# Fitting a minibinder to a GNAT acetyltransferase

How do you hold on to a surface that is mostly hydrocarbon? Our target, a GNAT family N-acetyltransferase from Enterobacterales, offers helices, a strand and loops rich in aromatic and aliphatic side chains, with polar groups scattered among them. A binder has to cover the greasy parts without leaving the polar ones stranded.

The target sequence: MPATKGYATEFARTVIAYGFDECQLPVIDAAVRPDHFASQRVLEKAGLRCYDQFHDVPGAPASLLYELRAQTWRDQGTPK

The starting binder, a 69-residue miniprotein: DKNKMYRLDFRFKDEDIDFTPPVTVTRKQAEKYIKYIERVLDRMKEDDPDMEGVKDRVLRNARKALNND

Structure prediction before any mutation:
């Protein structure tokens, strides 16, 4: 199978940019399981940062909480 | 209903490897968002024809939010 590496990150960045630029979203959030490393990597490459973790069910794995605020996105200018 | 918000999920694949964050927008914003993303996916297909199935999946998932009205 051909590799699709890089498309996921590029696509996520495109979705995020439209949300901030065209939809004027104040924040973009995601929750991801700690054992889903690829998703964490895509979110981080797209500019989201993990700011918390949360156990909403005793005995369940935590959820990692990621966010990117519009002001942070604009101030950073997402360097290449 | 101008105040109704829609949770769009442009999930790239069913697996977490290609996760994109969901976004919450108005209906008018969602319609424009989906049209824009369709153009993006068409460009990606031109560069890599193996992306054809991805376009259909992404758009189907996103449109579910609008069809649950």

Every structure and every verdict on binding here comes from computation, not experiment.

At the outset, the binder's first helix lies against the target helix bearing Tyr7, Phe11, Val15 and Tyr18, while its second strand runs past target Ile28 and Ser39. A script chooses the mutations, always in the binder. Each candidate is built from, and compared with, the best design so far, which we call the template.

## Candidate 1

If we mutate Asp16 to Asn, Phe19 to Thr and Leu41 to Trp, the binder is predicted to bind far less strongly. No reliable pose emerges. In the template, Phe19 rests on target Ser39 and Leu41 on target Phe11. Shrinking one and enlarging the other could each spoil the fit, but we cannot separate them.

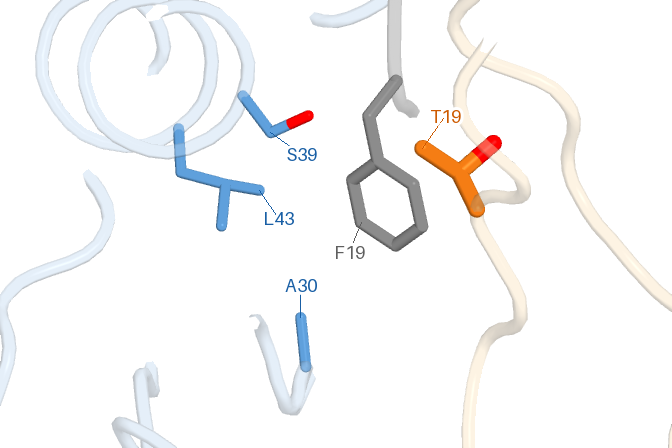
Phe19 to Thr, overlaid on the earlier pose near target Ala30, Ser39 and Leu43, with the old side chain gray, the new one orange and target residues blue. In every panel, a dashed line is a polar contact in that particular model; a bond that most other predictions lack is treated as absent in the text.

## Candidate 2

Changing Asp9 to Thr, Val23 to Ala and Tyr36 to His lowers the predicted affinity. His36 keeps the tyrosine's contacts with target Thr14 and Tyr18, but Ala23 no longer reaches target Leu25 and Ile28. The pose shifts, bringing binder Ile17 onto the target while Phe19 and Thr20 lose contacts. Perhaps the valine helps hold this strand in place.

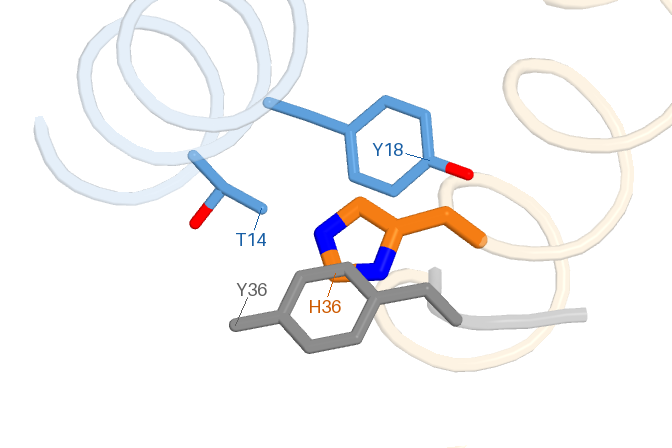
Tyr36 to His beside target Thr14 and Tyr18.

## Candidate 3

Honestly, Asp18 to Asn, Phe19 to Ile and Asp50 to Phe together look like a big step backward in the prediction. The complex cannot be placed with confidence. Of the original residues, only Phe19 has a steady target contact, which makes its ring a suspect, though hardly a proven cause.

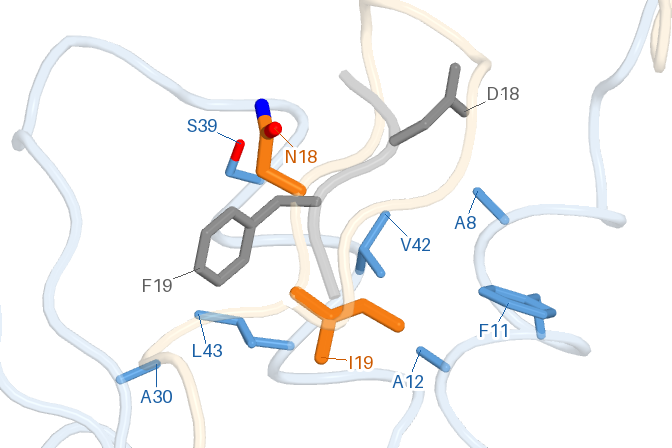
Phe19 to Ile and Asp18 to Asn, overlaid on the earlier pose near target Ala12, Ser39 and Leu43.

## Candidate 4

Next come Ile17 to Met, Thr20 to Trp and Ile37 to Val, which seem to hurt predicted binding badly. Met17 settles on target Ser39, Trp20 trades target Ala12 for Ala8, and Val37 still touches target Phe11. Binder Asp48 loses target Tyr7. These modest changes do not explain so large a drop.

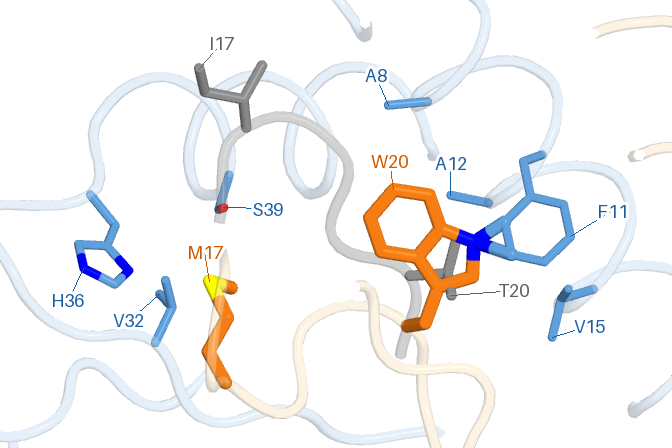
Thr20 to Trp and Ile17 to Met with target Ala8, Phe11, Ala12 and Ser39.

## Candidate 5

With Phe10 to Tyr, Val23 to Leu and Asp48 to Phe, we expect much weaker binding. The original residues touch target Phe11 and Val15, Leu25 and Ile28, and Tyr7, respectively. Each replacement is bulkier, so crowding somewhere is conceivable, but there is no trustworthy pose in which to check.

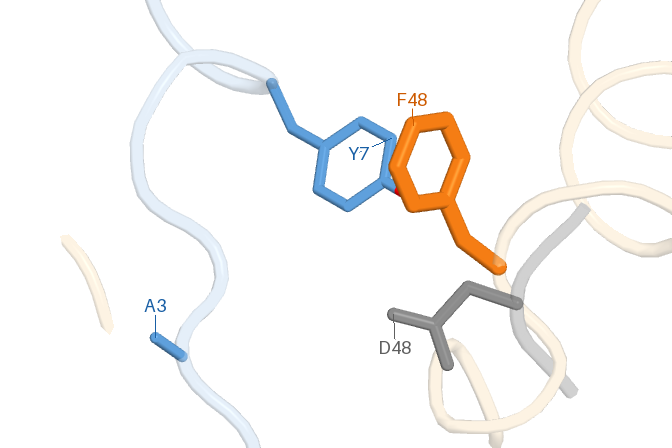
Asp48 to Phe, overlaid on the earlier pose beside target Ala3 and Tyr7.

## Candidate 6

Mutating Ile17 to Val, Pro22 to Arg and Asp47 to Glu greatly increases the predicted affinity. Val17 now rests on target Ala38 and Ser39. Glu47, a methylene longer than aspartate, reaches target Tyr7 and hydrogen bonds to it.

Now look at the second strand. Proline has no backbone NH to donate, and here it only grazes the target. Arg22 makes both a backbone hydrogen bond and a salt bridge with target Asp29. Binder Thr20 leaves target Phe11 and Ala12 to pair with the backbone of target Ala31, while binder Phe19 gains target Ala12 and Val32. The two strands appear to zip together, although no mutation can claim sole credit. All three go into the new template.

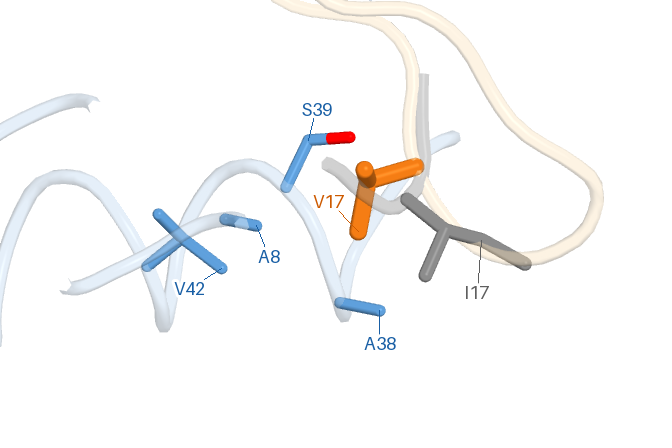
Ile17 to Val near target Ala38, Ser39 and Val42.

## Candidate 7

Phe19 to Leu, Leu41 to Gln and Asp48 to Glu look like a major setback for predicted binding. Binder Phe19 now fills a pocket lined by target Ala8, Ala12, Val32, Ser39, Val42 and Leu43, and leucine keeps only Ser39 and Val42. Polar Gln41 lets go of target Phe11. Glu48 preserves the aspartate's contacts, including a salt bridge to target Lys5, though binder Glu47 loses its hydrogen bond. Lost hydrophobic burial is a plausible cause.

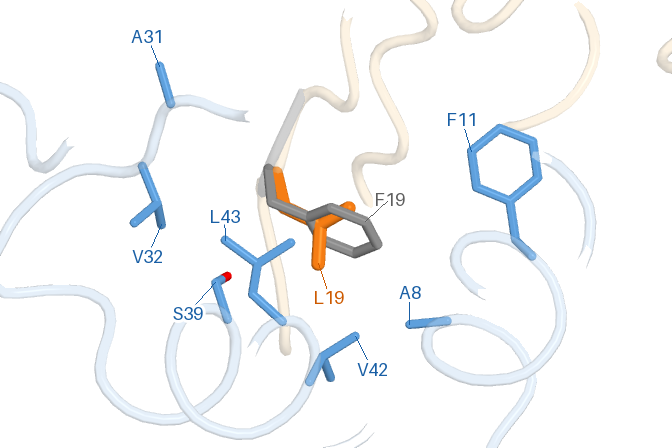
Phe19 to Leu among target Ala8, Val32, Ser39, Val42 and Leu43.

## Candidate 8

Arg7 to Glu, Pro21 to Ile and Tyr36 to His seem, taken together, to matter little for predicted binding. Ile21 sits on target Ala12 and Val15, where proline made only glancing contacts, and His36 retains target Thr14 and Tyr18. However, reversing the charge at binder position 7 removes a salt bridge to target Asp29. A gain and a loss may be cancelling, and the template stays.

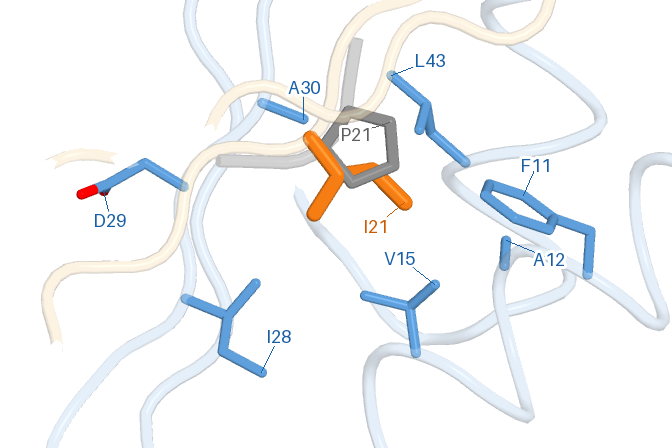
Pro21 to Ile near target Ala12, Val15 and Ile28.

## Candidate 9

If we change Asp18 to Gly, Phe19 to Trp and Glu47 to Leu, the binder should, by prediction, bind far less strongly. Trp19 keeps most of the pocket but misses target Ala8. Gly18 gives up target His36, Leu47 cannot hydrogen bond to target Tyr7, and binder Val17 comes away. An oversized ring beside a flexible glycine may unsettle the strand.

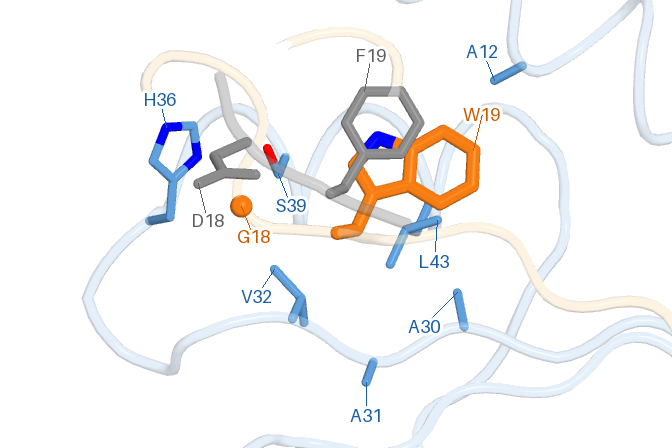
Phe19 to Trp and Asp18 to Gly with target Ala12, Val32, His36 and Ser39.

## Candidate 10

The combination of Arg7 to Lys, Phe12 to Ile and Phe19 to Tyr decreases the computed affinity. Lys7 keeps the charge but not the salt bridge, and Ile12 loses target Tyr7. The hydroxyl-bearing Tyr19 finds a hydrogen bond to the backbone of target Ala8, yet binder Val17 again loses its contacts. A new hydrogen bond need not mean a net gain.

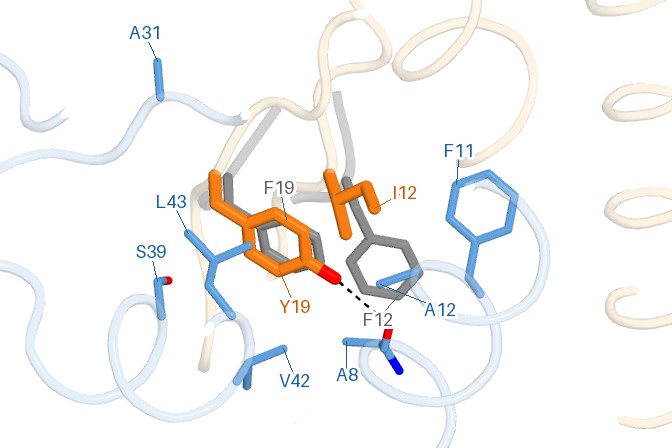
Phe19 to Tyr and Phe12 to Ile near target Ala8, Phe11, Ala12 and Ser39.

## Candidate 11

Frankly, Phe10 to Asn, Tyr36 to His and Ile37 to Val look much poorer in the prediction. His36 holds its usual partners, but the smaller Asn10 and Val37 both lose target Val15, and binder Tyr33 slips from target Gly19 and Cys23. Uncovering that hydrophobic valine probably contributes.

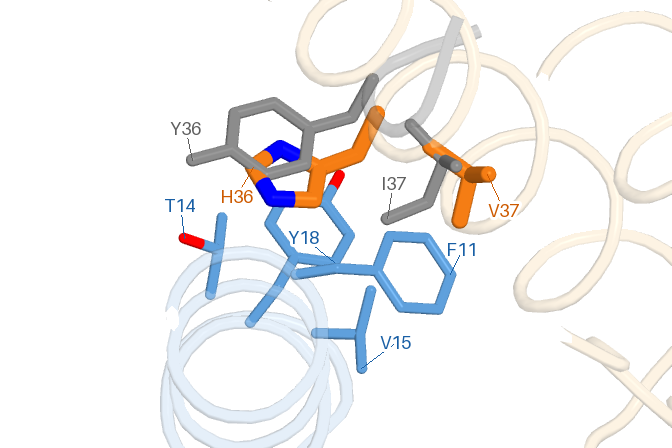
Tyr36 to His and Ile37 to Val along target Phe11, Thr14, Val15 and Tyr18.

## Candidate 12

Phe10 to His, Tyr33 to Phe and Tyr36 to Val seem to hurt predicted binding. Phe33 packs as the tyrosine does but, lacking a hydroxyl, cannot hydrogen bond to the backbone of target Val15 and Gly19. His10 loses target Val15, and Val36 loses target Thr14. A new salt bridge from binder Arg43 to target Glu10 apparently falls short of compensating.

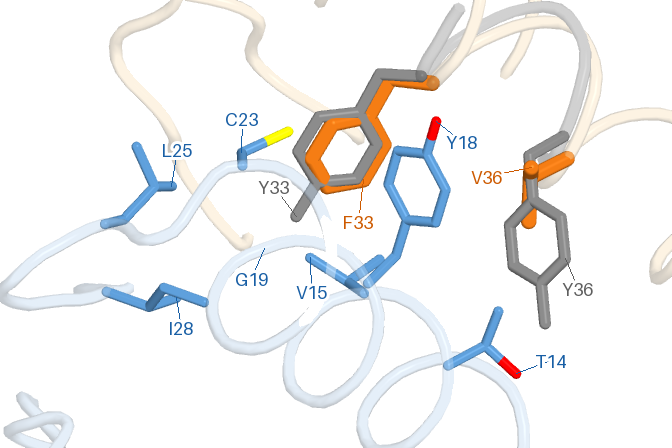
Tyr33 to Phe and Tyr36 to Val with target Thr14, Val15, Tyr18 and Gly19.

## Candidate 13

Mutate Phe10 to Arg, Leu41 to Ile and Glu47 to Thr, and the expected binding is far weaker. We get no dependable pose to inspect. Putting a charge where binder Phe10 meets target Phe11 and Val15 could be costly, but that remains an inference.

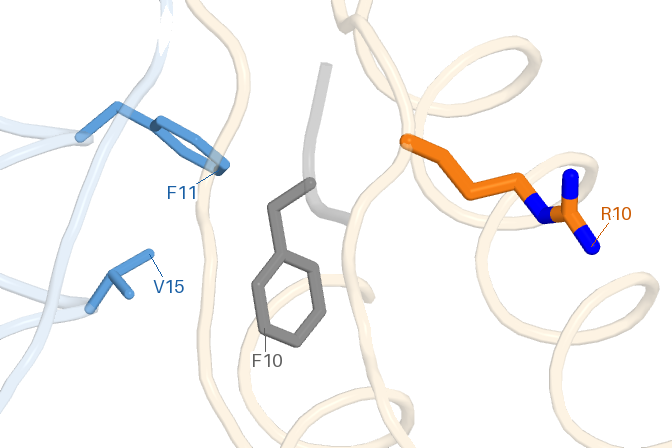
Phe10 to Arg, overlaid on the earlier pose beside target Phe11 and Val15.

## Candidate 14

Introducing Phe10 to Leu, Arg22 to Lys and Met51 to Ala reduces the modelled affinity. Lys22 maintains the backbone pairing with target Asp29 but forms no salt bridge, perhaps because its amine offers fewer bonding geometries than arginine's guanidinium. Leu10 loses target Phe11, while Ala51 and binder Glu47 both lose target Tyr7.

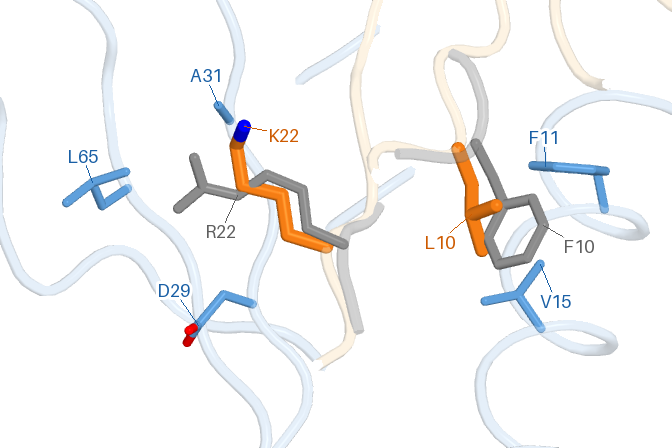
Arg22 to Lys and Phe10 to Leu with target Phe11, Val15 and Asp29.

## Candidate 15

Arg22 to Lys, Val25 to Ala and Leu41 to Phe look like a step backward in predicted binding. Lysine again misses the salt bridge, and Ala25 only brushes target Leu25. Phe41 stays on target Phe11, but binder Phe10 loses both Phe11 and Val15, possibly displaced by the added ring.

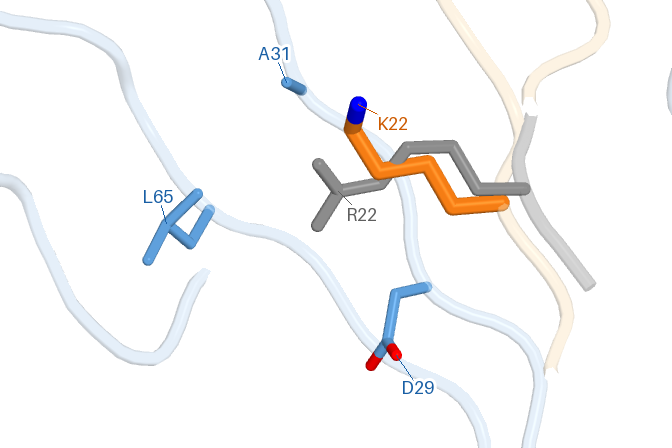
Arg22 to Lys near target Asp29, Ala31 and Leu65.

## Candidate 16

Pro21 to Val, Ile37 to Tyr and Met44 to Phe appear to damage predicted binding severely. Val21 still only skims the target. Tyr37 gains a hydrogen bond to the backbone of target Phe11, but Phe44 loses target Tyr7, and binder Phe10 and Phe12 shed contacts. The new rings may overcrowd an already aromatic region.

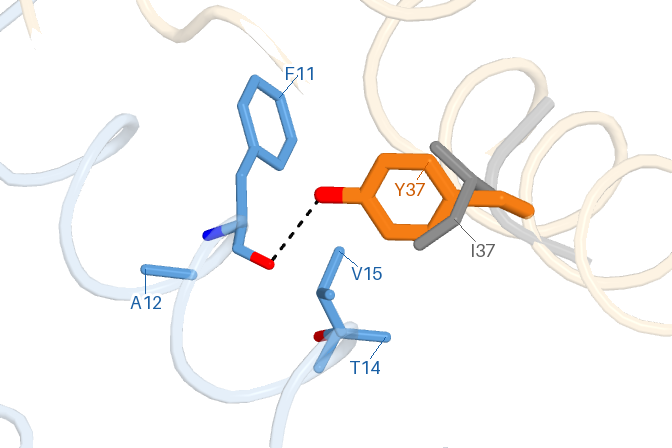
Ile37 to Tyr against target Phe11, Thr14 and Val15.

## Candidate 17

If we mutate Asp1 to Ser, Pro21 to Ile and Tyr36 to His, the binder is predicted to bind more strongly. Ile21 again covers target Ala12 and Val15, and His36 stays on target Thr14 and Tyr18, although binder Phe12 loses target Tyr7 and Ile37 loses target Phe11.

Candidate 8 shares two of these mutations, so removing Arg7 may have masked their benefit there. We cannot rule out a role for Ser1, even without a steady target contact. This candidate becomes the template.

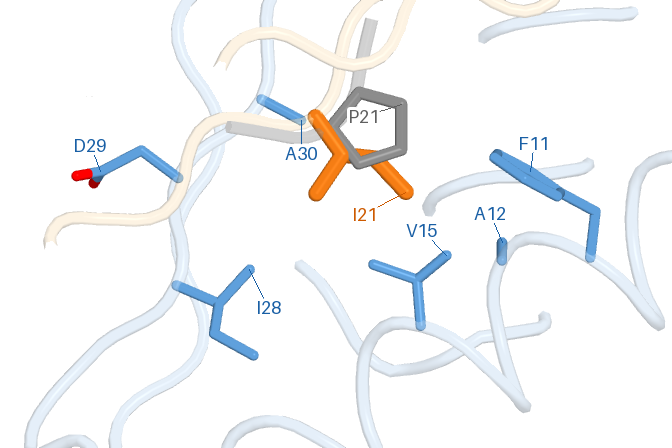
Pro21 to Ile with target Phe11, Ala12 and Val15.

## Candidate 18

Changing His36 to Ile, Met44 to Ile and Met51 to Ile lowers the predicted affinity. Ile36 loses target Thr14, Ile44 loses target Phe11, and Ile51 leaves target Tyr7, despite new contacts from binder Ile37 and Val40. Isoleucine branches close to the backbone and probably lacks the reach of a ring or a methionine.

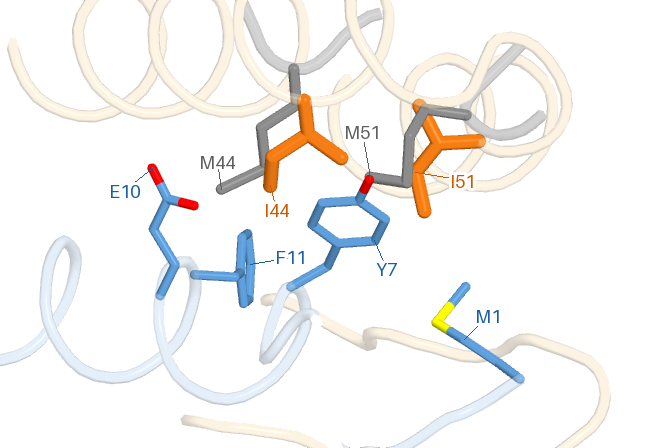
Met44 to Ile and Met51 to Ile near target Tyr7, Glu10 and Phe11.

## Candidate 19

Honestly, Phe10 to Tyr, Asp18 to Ser and Glu47 to Met look like a wash in the prediction. Tyr10 adds target Phe11 to its Val15 contact. Ser18 loses target His36 but keeps the backbone hydrogen bond to target Ser39, and Met47 gives up the hydrogen bond to target Tyr7. These may balance out, and we keep the template.

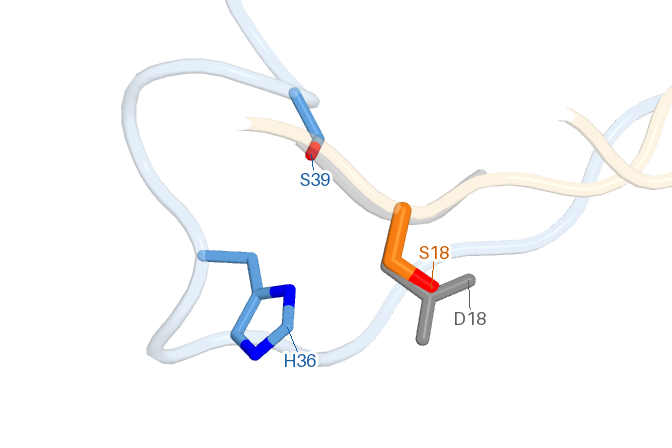
Asp18 to Ser beside target His36 and Ser39.

## What this target wants

The best design is candidate 17, with a confidently modelled interface and much stronger predicted binding than the start. It carries Asp1 to Ser, Ile17 to Val, Pro21 to Ile, Pro22 to Arg, Tyr36 to His and Asp47 to Glu.

Its sequence: SKNKMYRLDFRFKDEDVDFTIRVTVTRKQAEKYIKHIERVLDRMKEEDPDMEGVKDRVLRNARKALNND

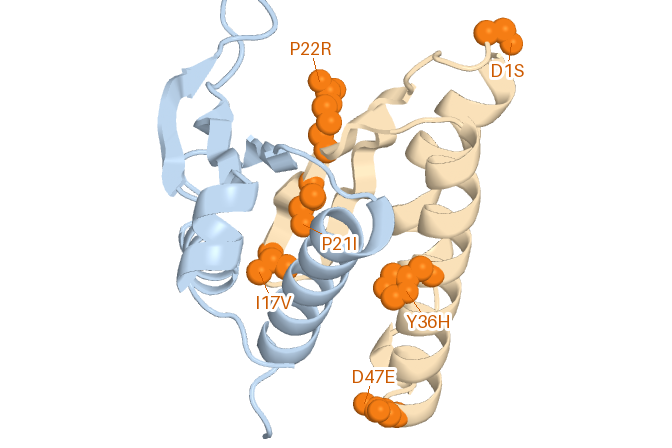
The whole final complex, with the target pale blue, the binder pale orange and side chains that differ from the start as orange spheres.

Because the mutations come in groups, our lessons are inferences. The predictions favor a binder strand whose positions 20 and 22 pair with the backbone of target Ala31 and Asp29. Along it, they favor valine at 17, phenylalanine in the pocket at 19, isoleucine at 21, arginine at 22, and valines at 23 and 25 against target Leu25. Binder Arg7 also seems worth keeping, although neither arginine shows a steady salt bridge in the final model.

Against the target helix, they favor phenylalanine or tyrosine at binder position 10, the hydroxyl of Tyr33, a ring at 36, and aliphatic Ile37 and Leu41. Flexible Met44 and Met51 cover target Tyr7, with Glu47 a suitable but apparently replaceable partner.

What the predictions discourage is proline in the pairing strand, any tested substitute for Phe19, small polar or charged residues at 10, trimming the hydrophobic side chains, and forcing extra rings in around target Phe11.